Interviewer: What is the starting design, and how does it sit? The target is a GST N-terminal domain-containing protein from Oceanobacillus: MKKVTLFVSEGSEASDRVKAFLDKNDVTYELKNVTKNKDYLKELQEMKVFGTPTIFIDGKKIEGNQENKILYELGLKQNLSDENFSFEDVFKYR

The design is a 72-residue minibinder: SRAEEVLSALEEALKALKEKGPKSKVARELAESALELFFLVAGDFKDEDEREEFNKLAQIVYDAVILHEEEQ

Predicted starting complex, target first:
């Protein structure tokens, strides 16, 4: 069982997408909203992380909306070269 | 641009820390605002090298504020 913690900011579309992605995959995680609680913001800053979304999976840090890497670290994807990953995520940056 | 906004905010905070000292409420408020802005927009950066450069600037601002708090 892997421990998952997600740090988010209010008003961040990238944060919203990662949260929705974890919910869609039925991942259990602890949500820490740095906008609502400055202690969470300080917690990230002490780890030298100054951006959201940031996810920790068993202590391994993933910054940004990196859905393939999140799946890989969760054991829901066997390797990062899986061609089934959607190119639609690329178009969302437009 | 969002990158220019973040850079300007971080540089303004650092300038205020240098000019008014780390105990200045104005300097600390500028630092907190700049760091909060970067937290909000960091996920939108497409260039990882650029984001890391901004993360290093944020670290410098943060260290200046933290050292002051610890010296109370």
């Amino acid at each position: 069982m892997k421990k998952v913690t997600l740090f988010v900011s209010e008003g961040s579309e990238a944060s919203d997408r990662v949260k929705a992605f974890l919910d869609k995959n039925d991942v259990t995680y602890e949500l820490k909203n740095v906008t609502k609680n400055k202690d969470y913001l300080k917690e990230l800053q002490e780890m030298k992380v100054f951006g959201t979304p940031t996810i920790f999976i068993d202590g391994k840090k993933i910054e940004g909306n990196q859905e393939n890497k999140i799946l890989y670290e969760l054991g829901l994807k066997q390797n990062l070269s899986d061609e089934n990953f959607s190119f639609e995520d690329v178009f969302k940056y437009r | 641009s969002r990158a220019e906004e973040v850079l300007s905010a971080l540089e303004e905070a650092l300038k205020a820390l240098k000019e008014k000292g780390p105990k200045s409420k104005v300097a600390r408020e500028l630092a907190e605002s700049a760091l909060e802005l970067f937290f909000l927009v960091a996920g939108d950066f497409k260039d990882e090298d650029e984001r890391e450069e901004f993360n290093k600037l944020a670290q410098i601002v943060y260290d200046a504020v933290i050292l002051h708090e610890e010296e109370q």

Designer: All structures and binding outcomes here are computed predictions, not measurements. The binder's second helix lies against target Gly51 and Thr52, hydrogen-bonding to Thr52 through its backbone. Binder Phe38 and Phe39 on that helix, with Asn55, Ala58, Gln59 and Tyr62 on the third, surround target Phe50.

Interviewer: The first round mutates the binder with Leu35→Lys, Phe39→Tyr and Asn55→Asp. Leu35 grazes target Gln45, Phe39 contacts a target patch including Leu41 and Phe50, and Asn55 hydrogen-bonds to Phe50's backbone. Is this a better binder?

Designer: No, it's predicted to be far poorer. No reliable bound arrangement emerges, and no single mutation can be blamed.

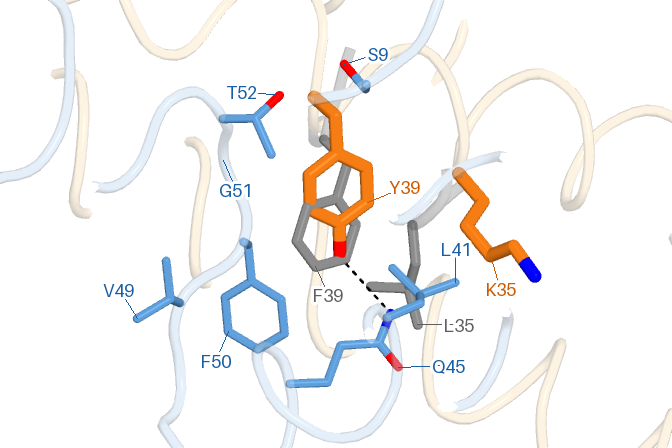
Phe39→Tyr and Leu35→Lys near target Leu41, Gln45 and Phe50, with old side chains gray, new ones orange and target residues blue. In every panel, a dashed line is a polar contact in that particular model; the description keeps to bonds found in a majority of the models.

Interviewer: Is Asn55→Val alone, replacing that hydrogen-bonding side chain, worse at binding?

Designer: Yes, it's predicted to be worse. Its placement is uncertain, but a branched, nonpolar group may be ill-suited beside the target's backbone.

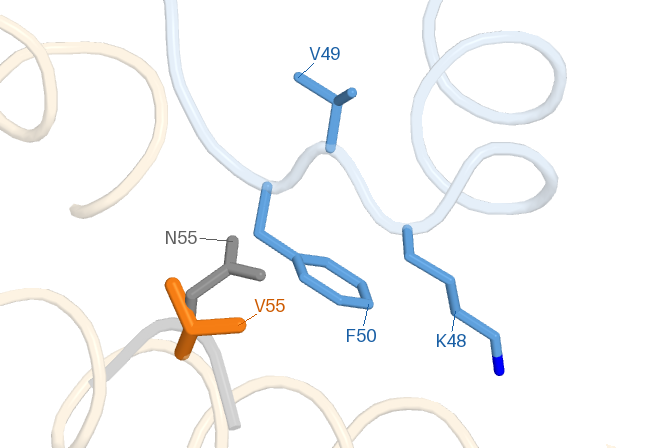
Asn55→Val near target Lys48, Val49 and Phe50.

Interviewer: Binder Glu36 forms a salt bridge with target Lys38, while Phe38 and Phe39 touch target Phe50. True or false: Glu36→Gln, Phe38→Ile and Phe39→Glu together weaken binding.

Designer: True, modelled binding becomes much weaker, with no dependable fit. Burying a charge at binder position 39 is one possible cost.

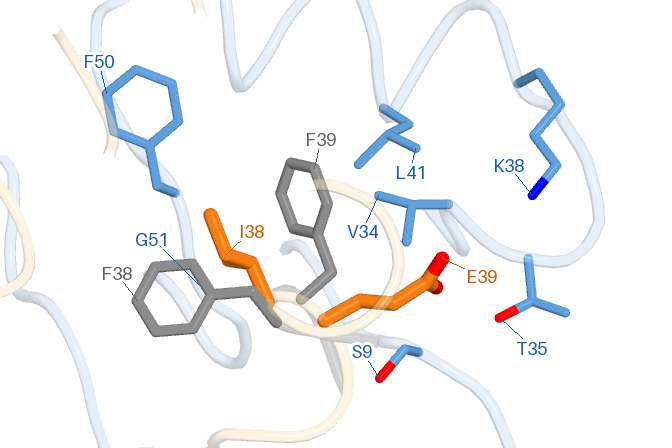
Phe39→Glu and Phe38→Ile near target Lys38, Leu41 and Phe50.

Interviewer: Binder Ala42 rests against target Gly51. Would Ala42→Ile hurt binding?

Designer: Yes, it's predicted to hurt. The new contacts are unclear, but glycine lets a helix approach closely, and isoleucine probably needs too much room.

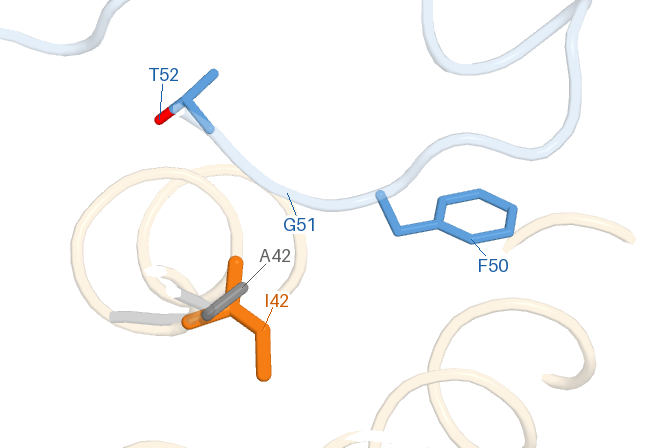
Ala42→Ile near target Phe50, Gly51 and Thr52.

Interviewer: On the second helix, Leu35 and Asp44 brush target Gln45 and Ala14 respectively, and Phe38 meets target Phe50. Do Leu35→Ala, Phe38→Tyr and Asp44→Val enhance binding?

Designer: No, they sharply reduce predicted binding. Without a trustworthy bound structure, the cause stays open.

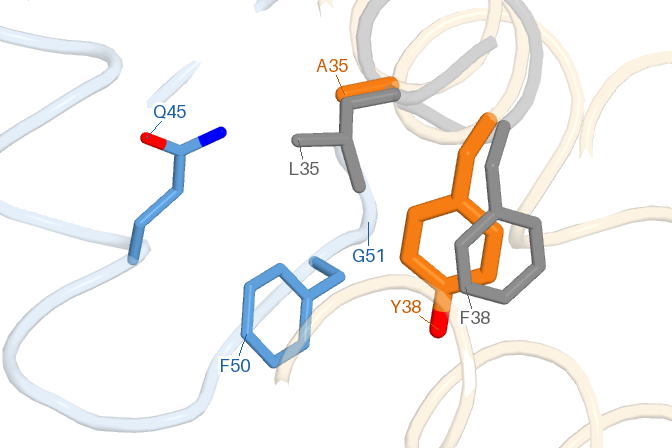
Phe38→Tyr and Leu35→Ala, overlaid on the earlier design's pose, near target Gln45, Phe50 and Gly51.

Interviewer: On the third helix, Arg51 pairs with target Glu63, Asn55 bonds to target Phe50, and Gln59 touches target Lys48 and Phe50. Do Arg51→Tyr, Asn55→Phe and Gln59→Val impair binding?

Designer: Yes, computed binding is severely impaired, with no convincing placement. Exchanging these polar groups for greasier ones may sacrifice both the salt bridge and the hydrogen bond.

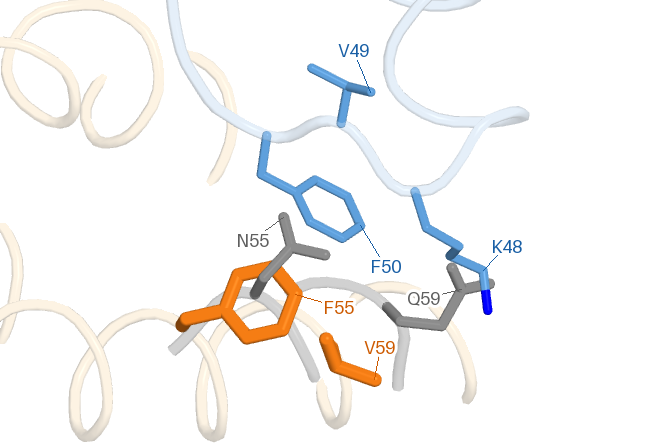
Asn55→Phe and Gln59→Val near target Lys48, Val49 and Phe50.

Interviewer: Glu36→Leu removes the salt bridge to target Lys38. Is that version a better binder?

Designer: No, they're predicted to be on par, so the starting design remains the current lead. Leucine meets target Leu41, and binder Phe39 gains a backbone hydrogen bond with target Phe50, perhaps offsetting the loss.

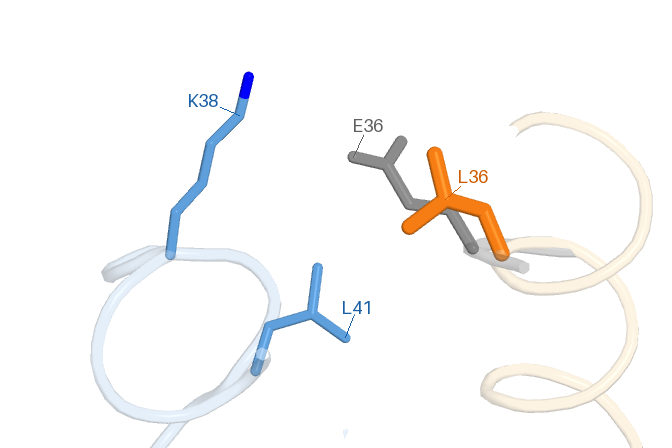
Glu36→Leu near target Lys38 and Leu41.

Interviewer: Binder Phe39 touches target Leu41, Leu44, Gln45 and Val49 through Thr52. Is the Phe39→Ala variant worse at binding?

Designer: No, it's predicted to be better, and becomes the current lead. The ring's packing disappears, but alanine's backbone keeps the hydrogen bonds to target Thr52 and adds others to Ser9 and Phe50. A small side chain probably lets the helix settle against these loops.

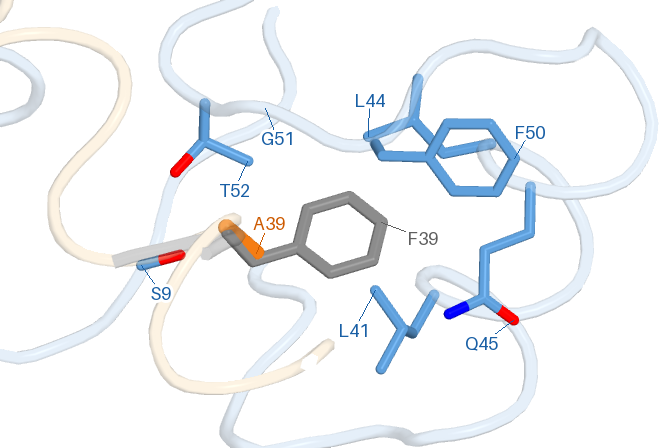
Phe39→Ala near target Ser9, Leu41, Phe50 and Thr52.

Interviewer: Binder Tyr62 leans on target Gln45 and Phe50. True or false: Tyr62→Trp weakens binding.

Designer: False; predicted binding barely shifts, and the current lead stays. Tryptophan touches the same residues, apparently doing the same job.

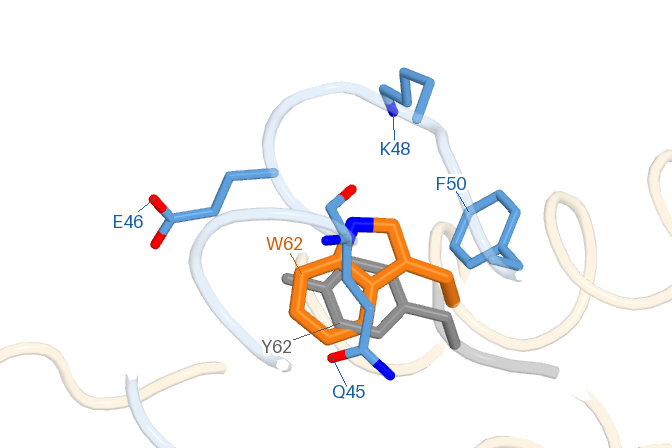
Tyr62→Trp near target Gln45, Glu46, Lys48 and Phe50.

Interviewer: Now Tyr62→Trp comes with Lys46→Pro, in a loop without steady target contact, and Asp63→Glu, where aspartate pairs with target Lys48. Would that hurt?

Designer: No, it's expected to help, and all three are kept. Trp62 now also reaches target Glu46 and Lys48. Binder Glu63 only grazes that lysine, while binder Asn55 bonds to its backbone. Since tryptophan alone changes little, the gain seems to require one or both companions.

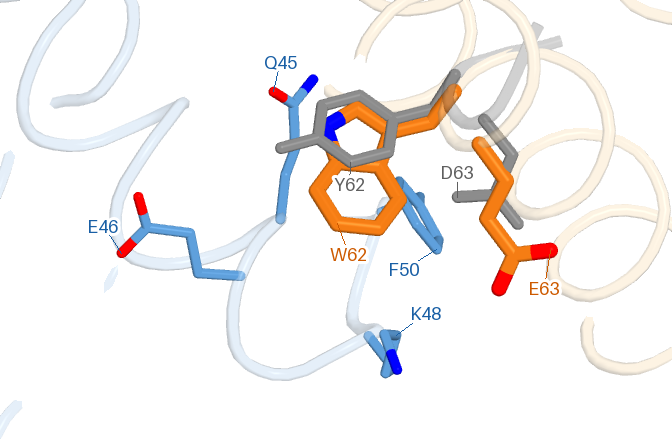
Tyr62→Trp and Asp63→Glu near target Gln45, Glu46, Lys48 and Phe50.

Interviewer: Binder Phe38 touches target Phe50 and Gly51, Ala42 meets that glycine too, and binder Gly43 bonds to target Thr52's backbone. Do Phe38→Trp, Ala42→Gln and Gly43→Val enhance binding?

Designer: No, predicted binding drops steeply, with no credible docked structure. All three add bulk, probably crowding a tight approach.

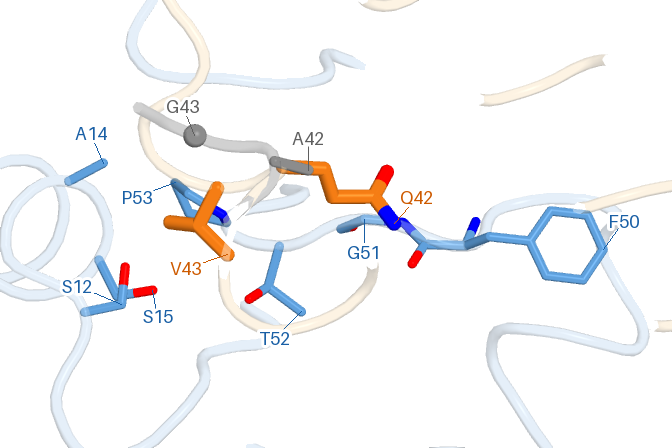
Ala42→Gln and Gly43→Val, overlaid on the earlier design's pose, near target Gly51, Thr52 and Pro53.

Interviewer: Next come Lys23→Glu, Leu40→Lys, Phe45→Ile and Ile66→Lys. Only Leu40 has steady contacts, with target Gly11 and Ser12. Do these impair binding?

Designer: No, they improve modelled binding and join the current lead. Lys66, on the third helix, forms a salt bridge with target Glu46, Lys40 lies against target Ser9 and Gly11, and binder Asp44 bonds to target Ala14's backbone. Binder Asn55 loses its bond to target Lys48. The new charge pair may contribute, but isn't tested alone.

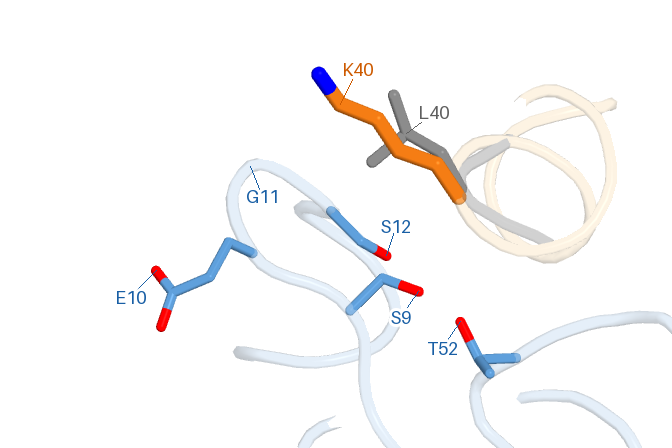
Leu40→Lys near target Ser9, Glu10, Gly11 and Ser12.

Interviewer: Binder Ala58 touches target Phe50. With Ala58→Thr, plus Glu63→Asp beside target Lys48 and Lys66→Asn at that new salt bridge, is the binder better?

Designer: No, it's predicted to be poorer. Thr58 keeps its contact and Asp63 regains the salt bridge to target Lys48, but binder positions 62 and 66 both lose target Glu46, which may explain the decline.

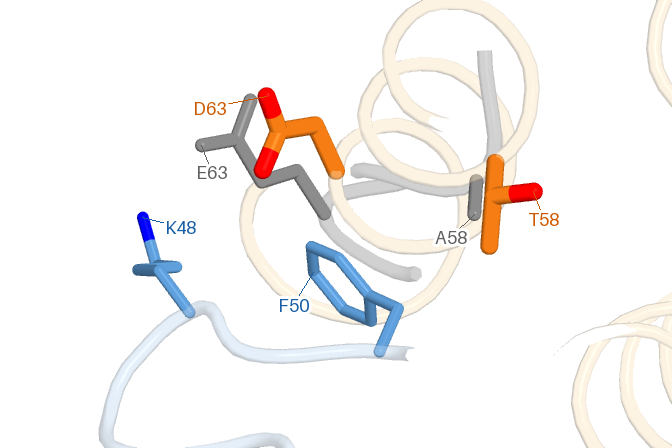
Ala58→Thr and Glu63→Asp near target Lys48 and Phe50.

Interviewer: Binder Glu12 and Glu48 lack steady target contacts, and Asn55 now only skims the target around Phe50. Is a variant with Glu12→Ala, Glu48→Asp and Asn55→Ser worse at binding?

Designer: No, it's predicted to be better, and becomes the current lead. Ser55 just brushes target Phe50 and the others still lack steady contacts, so the interface doesn't explain the gain.

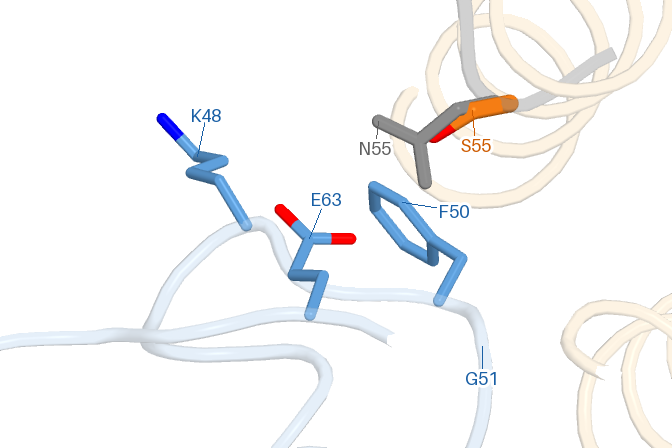
Asn55→Ser near target Lys48, Phe50, Gly51 and Glu63.

Interviewer: True or false: Arg2→Leu, Asp49→Glu and Phe54→Asn, all at helical positions without lasting target contact, weaken binding.

Designer: False; computed binding hardly moves, and they aren't kept. None engages the target, though binder Asp44 gains a hydrogen bond to target Ser12.

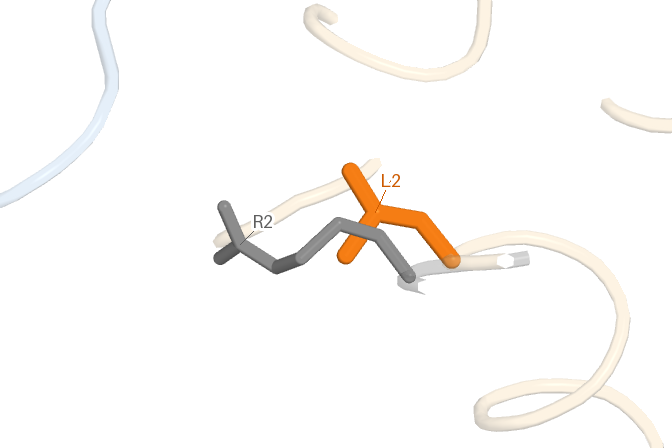
Arg2→Leu, with no target residue close enough to draw.

Interviewer: Would Glu36→Leu, again removing the bridge to target Lys38, hurt alongside Leu7→Arg and Asp49→Glu, both off the interface?

Designer: No, no real effect is expected, and the current lead stands. Leu36 grazes target Leu41, and binder Lys40 loses target Gly11. That salt bridge again looks dispensable.

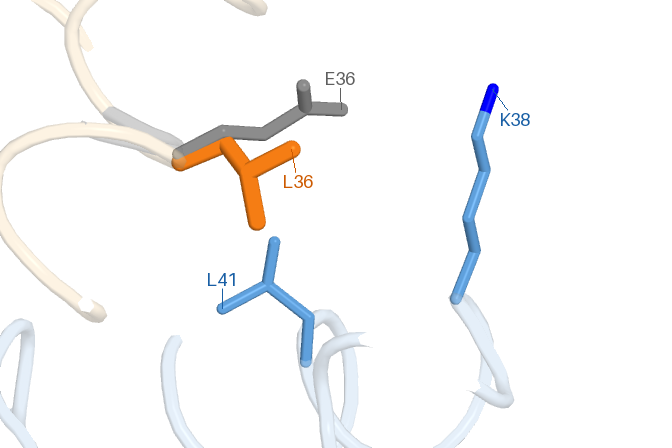
Glu36→Leu beside target Lys38 and Leu41.

Interviewer: Binder Ala39 bonds to target Ser9, Phe50 and Thr52, Lys40 touches target Ser9 and Gly11, and Asp44 bonds to the target backbone at Glu13 and Ala14. Do Ala39→Thr, Lys40→Gln and Asp44→Tyr enhance binding?

Designer: No, they greatly reduce predicted binding. Thr39 keeps the backbone bonds and reaches target Leu41, Gln40 loses target Gly11, and Tyr44 bonds to target Gly11 and Glu13. Aspartate may better suit the exposed backbone amides where that target helix begins, but the contacts don't readily explain so large a drop.

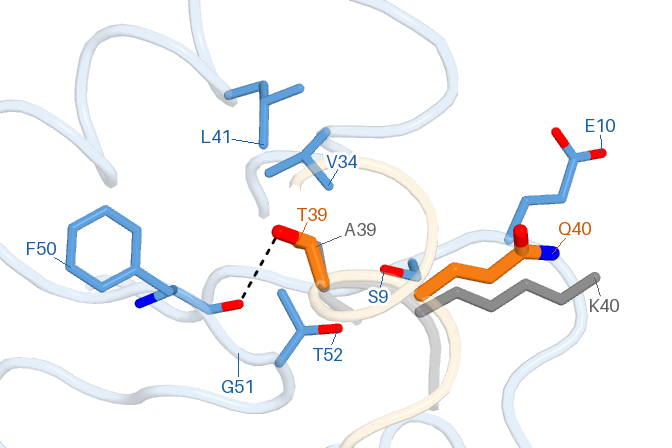
Ala39→Thr and Lys40→Gln near target Ser9, Leu41, Phe50 and Thr52.

Interviewer: Binder Gln59 rests on target Phe50. Does Gln59→Arg impair binding?

Designer: No; predicted binding is left intact, though the mutation isn't kept. Arginine retains that contact and adds target Lys48, where repulsion between positive charges may cancel the extra packing.

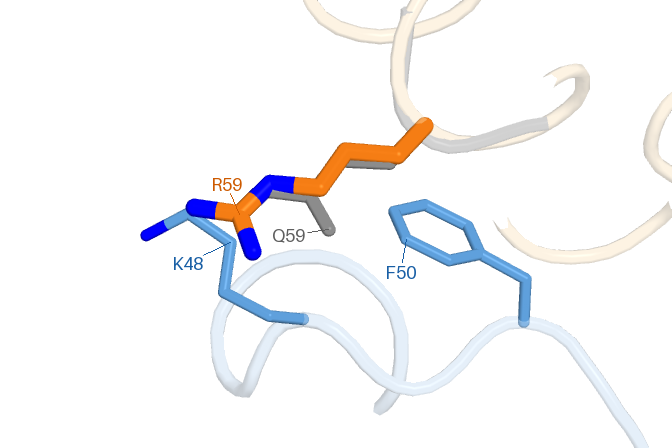
Gln59→Arg near target Lys48 and Phe50.

Interviewer: Which design is best overall?

Designer: The current lead, predicted to bind far better than the start. It carries Glu12→Ala, Lys23→Glu, Phe39→Ala, Leu40→Lys, Phe45→Ile, Lys46→Pro, Glu48→Asp, Asn55→Ser, Tyr62→Trp, Asp63→Glu and Ile66→Lys.

Its sequence is: SRAEEVLSALEAALKALKEKGPESKVARELAESALELFAKVAGDIPDDDEREEFSKLAQIVWEAVKLHEEEQ

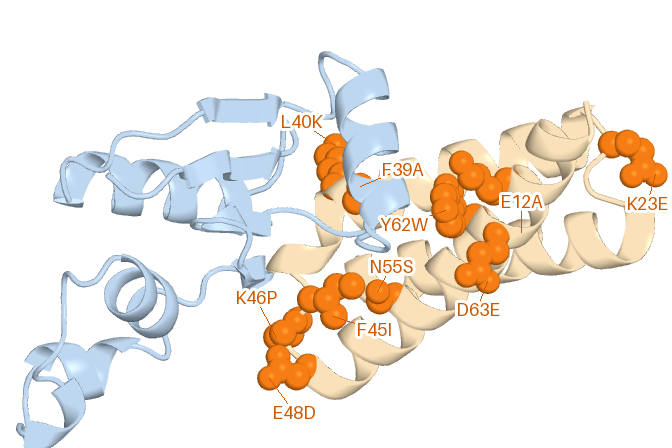
The whole final complex, with the target pale blue, the binder pale orange and side chains that differ from the start as orange spheres.

Interviewer: What does this target want from a binder?

Designer: The predictions favor a second helix close enough to hydrogen-bond through its backbone to target Ser9, Phe50 and Thr52. That suggests small binder residues: Ala39 and Ala42, each supported by a single mutation, and probably Gly43. Around target Phe50, they favor binder aromatics at 38 and 62, with Ala58 and a long polar side chain at 59.

At the edges, on evidence from combined mutations only, they favor binder Lys66 facing target Glu46, Lys40 beside target Ser9, Asp44 against the target's backbone and a small polar residue at 55. Binder position 36 accepts glutamate or leucine. They argue against bulk at binder positions 39, 42 and probably 43, nonpolar side chains at 55, and giving up contact with target Glu46.